Engineer: The target is an acyl carrier protein from Streptomyces: MRAEAAATIRAFLARRFPDETVEDGQDIFATGLATSLFTMELVRFVERTFGFEVPDRELQMSSFRSIDAMADLVVRMDTASATG

The starting antibody Fv is: VH: QVQLVQSGGEVKKPGASVKVSCKASGYRSNIAGASWVRQAPGQGLEWMGWIQRLDNETNYEQKFQGRVTMTTDTSTGTAYMELRSLTSDDTAVYYCARATMYYLGGKPGVLIRVWGQGTTVTVSS VL: DIQLTQSPDSLAVSLGERATINCKSSQSLYNEYLGQNLLAWYQQKPGQPPKLLIYWASTRESGVPDRFSGSGSGTDFTLTISSLQAEDVAVYYCQQSYSSTATFGGGTKVDIK

Where does it sit?

Analyst: Against a helical surface of the target, where Ala11, Phe12, Phe45 and Phe50 lie among charged Glu4, Arg15, Arg48 and Asp78, beside the Gly51 to Glu53 loop. HC and LC mark the antibody's heavy and light chains, each numbered sequentially. All structures and outcomes here are model predictions, not experimental results.

Engineer: What does HC Y27I/Y103L with LC L34F do?

Analyst: The predicted effect is strongly negative. Originally, HC Tyr27 grazes target Met77, Asp78 and Ser81, HC Tyr103 rests against target Phe45 and Arg48, and LC Leu34 meets target Thr8. The mutant has no reliable placement, so the cause is unclear.

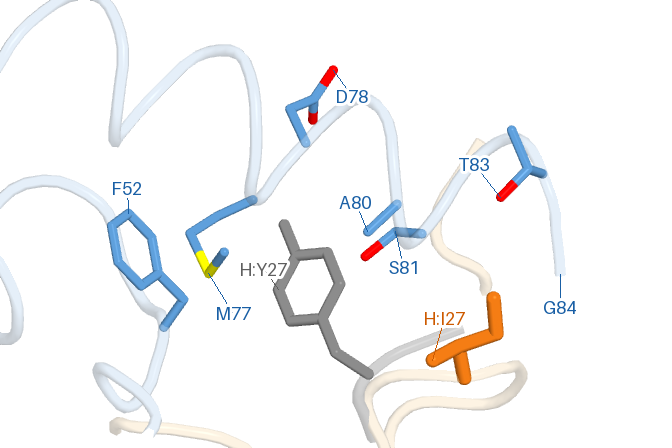
HC Y27I near target Met77, Asp78 and Ser81, with old side chains gray, new ones orange and target residues blue in all close-ups. Throughout, dashed lines are the polar contacts of just the one model drawn; only those that persist from model to model count as bonds in the text.

Engineer: And HC R28T/G33A?

Analyst: This is a better predicted binder and becomes the baseline. Neither original residue holds a steady contact. HC Thr28 now brushes target Arg57 and Met77, and HC Ala33 brushes target Gly51, while two contacts elsewhere disappear. Such small changes hardly explain the gain.

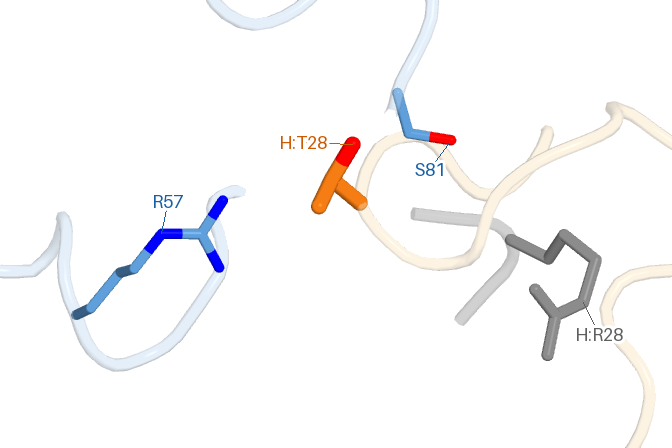
HC R28T near target Arg57 and Ser81, with the old binder overlaid on the new pose.

Engineer: What about HC Y102W/Y103L/L104F?

Analyst: It is predicted to destabilize the complex severely. In the baseline, HC Tyr102 hydrogen-bonds to target Glu4, HC Tyr103 covers target Phe45 and Arg48, and HC Leu104 nestles against target Ala11, Phe12 and Phe45. No dependable pose emerges, perhaps because reshaping three adjacent CDR-H3 residues spoils their fit.

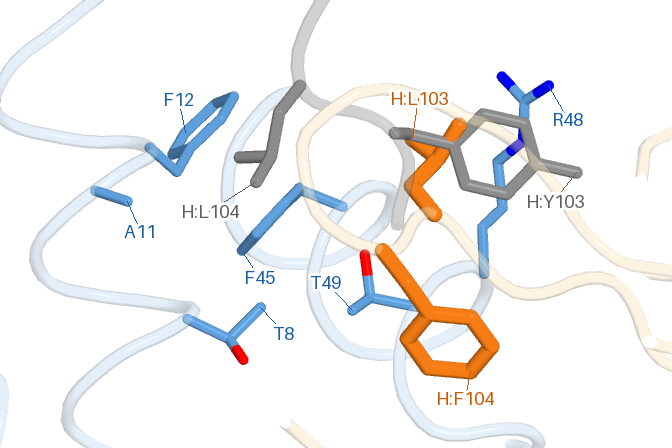
HC Y103L/L104F with target Ala11, Phe12, Phe45 and Arg48.

Engineer: How does HC Y27S/I31R/R113K fare?

Analyst: It is a far poorer predicted binder. HC Tyr27 and Ile31 only skim the target, whereas HC Arg113 touches target Met1 and forms a salt bridge with Glu4. Lysine keeps that charge, but the mutant's position is too uncertain to assign blame.

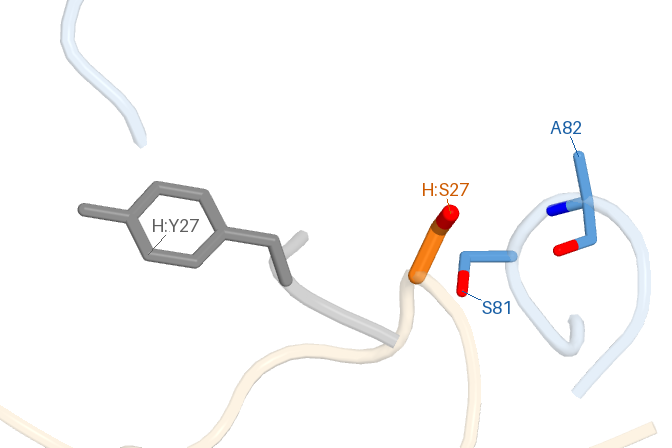
HC Y27S near target Ser81 and Ala82, with the mutant overlaid on the earlier pose.

Engineer: And HC Y27F/G105L?

Analyst: The predicted effect is negative. HC Phe27 loses tyrosine's faint contact with target Ser81, and HC Leu105 merely brushes target Arg15, as glycine does. The contacts say little, though leucine may restrict a loop that needs glycine's flexibility.

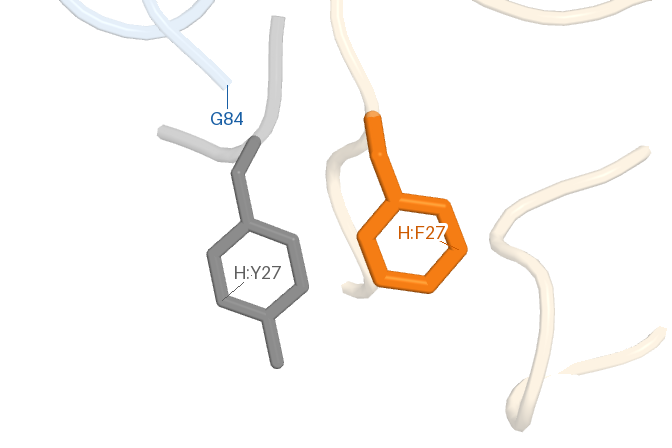
HC Y27F near target Gly84, with the old binder overlaid on the new pose.

Engineer: What happens with HC D55E alone?

Analyst: The predicted effect is neutral, so the baseline stays. HC Asp55 forms a salt bridge with target Arg48. The longer glutamate keeps it and also reaches target Arg44. Either acid seems suitable, and the extra bridge may be too exposed to add much.

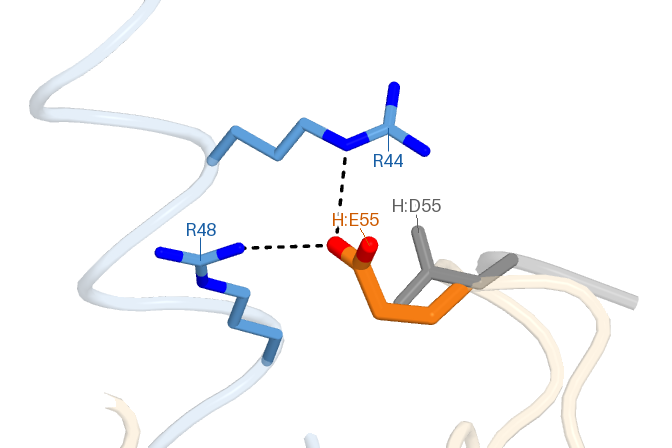
HC D55E with target Arg44 and Arg48.

Engineer: What about HC L104V with LC L34F/Y55K?

Analyst: This is predicted to destabilize the complex greatly. The mutations shorten HC Leu104 at the target's Ala11 and Phe12 patch, enlarge LC Leu34 beside target Thr8, and replace the LC Tyr55 ring against target Glu4. Without a trustworthy pose, their effects cannot be separated.

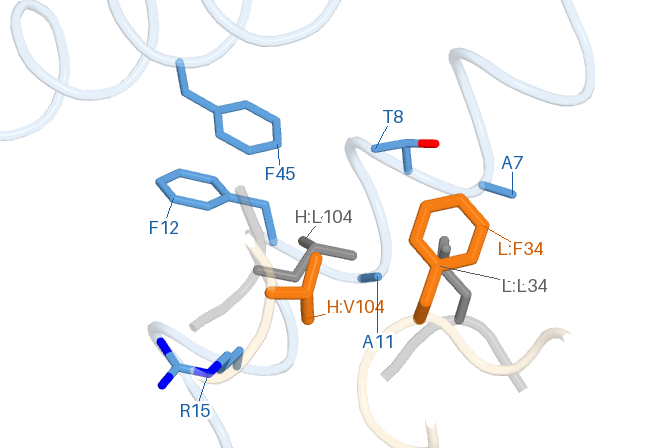
HC L104V and LC L34F near target Thr8, Ala11, Phe12 and Phe45, with the mutant overlaid on the earlier pose.

Engineer: And HC A32P?

Analyst: It is a much poorer predicted binder. HC Ala32 lies against target Gly51 and Phe52 and makes a backbone hydrogen bond with Gly51. Proline, which has no amide hydrogen, loses the bond and only grazes Gly51. HC Thr100 also leaves target Glu4, suggesting a wider shift.

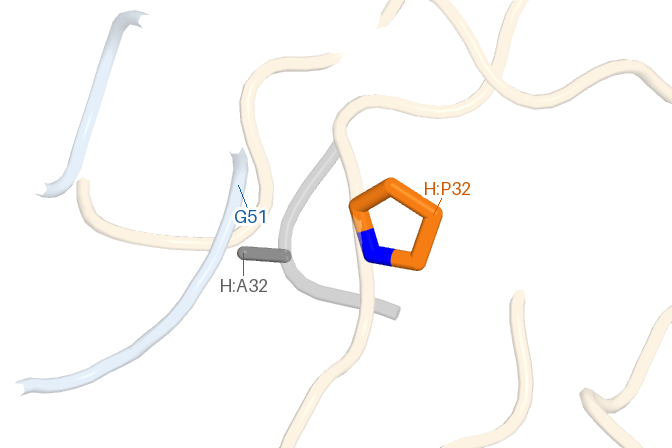
HC A32P near target Gly51, with the old binder overlaid on the new pose.

Engineer: What does HC A99V with LC Y33D/T59S give?

Analyst: The predicted effect is positive, and this becomes the baseline. LC Asp33 keeps tyrosine's contact with target Arg15 and adds a salt bridge. HC Val99, like alanine, lightly touches target Thr49 and Phe50, now reaching Gly51 too. LC position 59 has no steady contact either way. The charge pairing is a plausible cause, but it is not isolated.

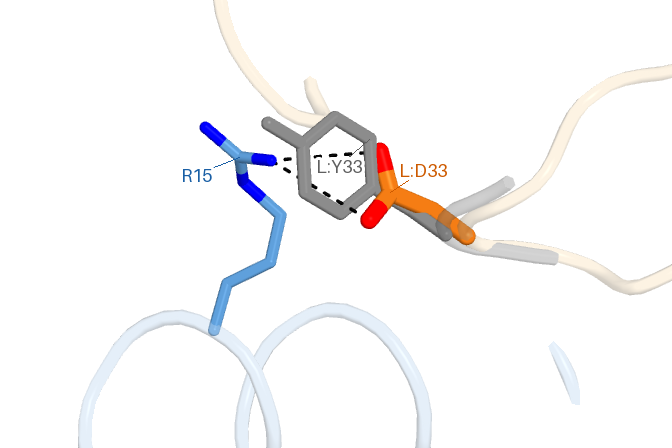
LC Y33D with target Arg15.

Engineer: How about HC L104Q with LC D33R?

Analyst: The predicted effect is sharply negative. Polar HC Gln104 gives up leucine's packing against target Ala11, Phe12 and Arg15, along with its backbone hydrogen bond to Arg15. LC Arg33 replaces the salt bridge with a positive charge beside that same arginine. Lost packing and repulsion could both contribute.

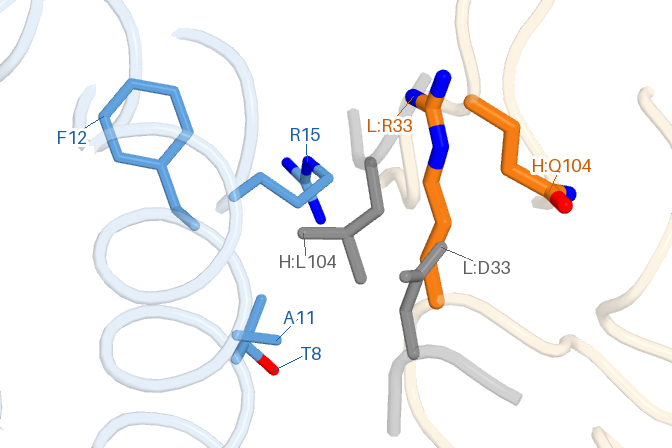
HC L104Q and LC D33R with target Ala11, Phe12 and Arg15.

Engineer: And HC A32P on this baseline?

Analyst: Here it is predicted to leave stability about unchanged, and is not kept. The backbone bond to target Gly51 disappears again, but proline now stays snug against Gly51 and Phe52. That suggests the bond is dispensable when packing survives, and that a mutation's cost depends on its surroundings.

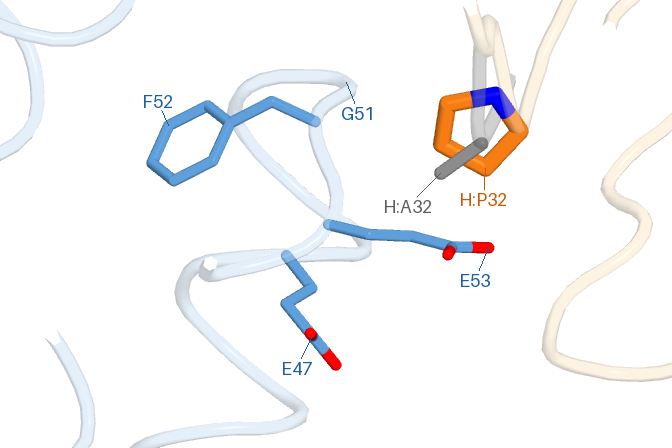
HC A32P with target Gly51, Phe52 and Glu53.

Engineer: What about HC V99I/R113T?

Analyst: It is a comparable predicted binder, so the baseline stands. HC Ile99 still skims target Thr49 and Phe50. HC Thr113 loses the salt bridge to target Glu4 and scarcely reaches Met1. New hydrogen bonds from HC Ser29 and Asn30 to the backbone of target Met77 and Glu53 may compensate.

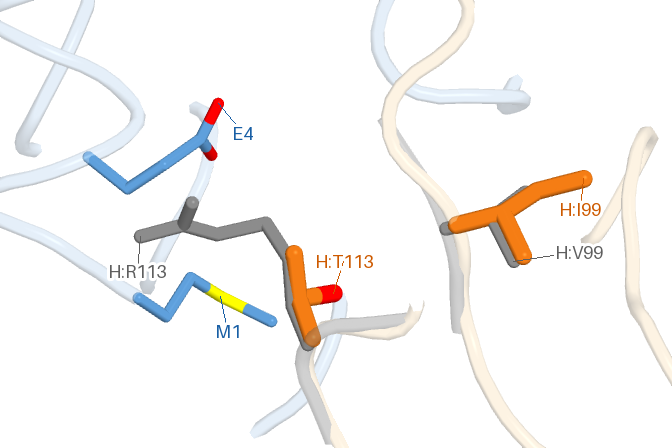
HC V99I/R113T, with target Met1 and Glu4 drawn and the old binder overlaid on the new pose.

Engineer: What does HC Y103D do alone?

Analyst: It is predicted to destabilize the complex substantially. Aspartate abandons the ring's contacts with target Phe45 and Arg48 and pairs with target Arg15 instead. HC Leu104 also slips off target Ala11. A salt bridge apparently cannot replace broad aromatic packing here.

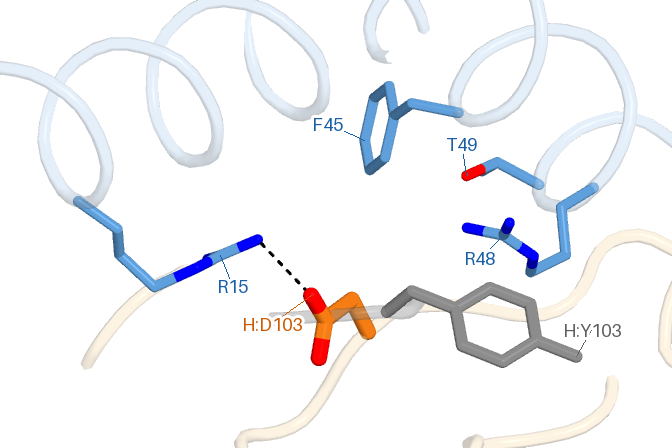
HC Y103D with target Arg15, Phe45 and Arg48.

Engineer: And HC Q52N/Y103D/L104F?

Analyst: This is a poorer predicted binder. The shorter HC Asn52 loses glutamine's hydrogen bond to the target Arg48 backbone. HC Asp103 forms a salt bridge with Arg48 but leaves target Phe45. HC Phe104 preserves leucine's contacts. The drop is smaller than with Y103D alone, though which companion softens it is unclear.

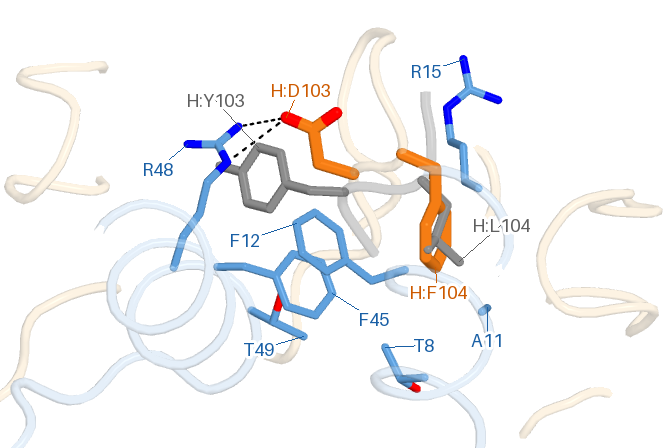
HC Y103D/L104F with target Ala11, Phe12, Arg15, Phe45 and Arg48.

Engineer: How does HC N30D/Y103R fare?

Analyst: The predicted effect is negative. HC Asp30 still brushes target Gly51 and Phe52 but loses asparagine's light contact with Glu53, possibly through repulsion. HC Arg103 hardly reaches target Phe45 and no longer lies against Arg48, consistent with a preference for the ring.

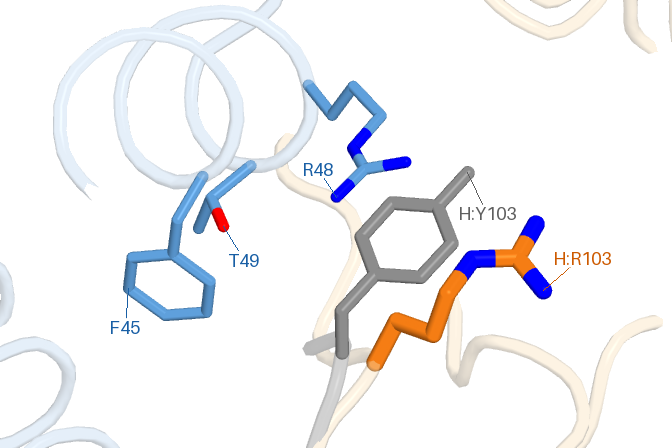
HC Y103R with target Phe45, Arg48 and Thr49.

Engineer: And HC S29F?

Analyst: It is predicted to stabilize the complex and becomes the baseline. HC Ser29 only grazes target Glu53, whereas phenylalanine settles against target Phe52 and Met77. This single mutation earns the credit, probably by covering a hydrophobic patch that serine cannot fill.

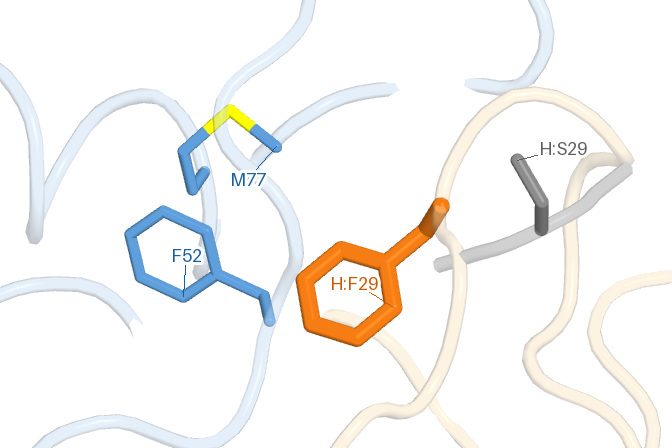
HC S29F with target Phe52 and Met77, with the old binder overlaid on the new pose.

Engineer: Which design is best overall?

Analyst: That one, carrying HC R28T/S29F/G33A/A99V and LC Y33D/T59S. It is a far better predicted binder than the start, with a confidently modelled interface: VH: QVQLVQSGGEVKKPGASVKVSCKASGYTFNIAAASWVRQAPGQGLEWMGWIQRLDNETNYEQKFQGRVTMTTDTSTGTAYMELRSLTSDDTAVYYCARVTMYYLGGKPGVLIRVWGQGTTVTVSS VL: DIQLTQSPDSLAVSLGERATINCKSSQSLYNEDLGQNLLAWYQQKPGQPPKLLIYWASSRESGVPDRFSGSGSGTDFTLTISSLQAEDVAVYYCQQSYSSTATFGGGTKVDIK

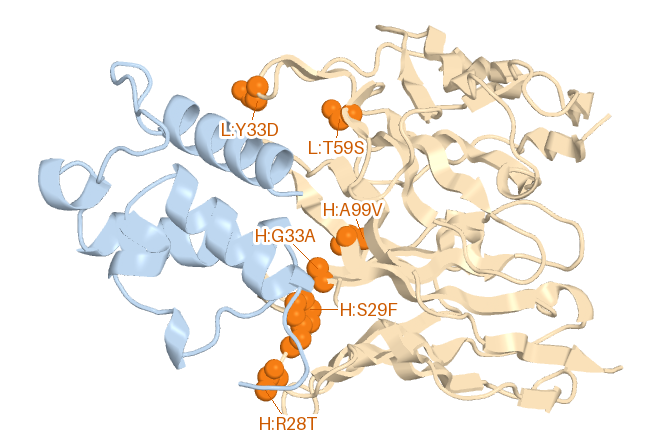
The whole final complex, with the target pale blue, the binder pale orange and side chains that differ from the start as orange spheres.

Engineer: So what does this target want from a binder?

Analyst: The predictions favor covering its hydrophobic patches: phenylalanine at HC 29 against target Phe52 and Met77, tyrosine at HC 103 against target Phe45 and Arg48, and a nonpolar residue such as leucine at HC 104 against target Ala11 and Phe12.

Around these, they favor complementary charges: either acid at HC 55 for target Arg48 and, less certainly, aspartate at LC 33 for target Arg15. HC Arg53 and Arg98 pair with target Glu53 and Asp78, though neither is varied. HC Asn30, Ala32 and Met101 make backbone hydrogen bonds along target Thr49 to Glu53.

They argue against trading the HC 103 ring for a charge, even one that gains a salt bridge. Proline at HC 32 is neutral at best. A polar HC 104 and a positive LC 33 also look unfavorable, although that evidence comes from changing both together.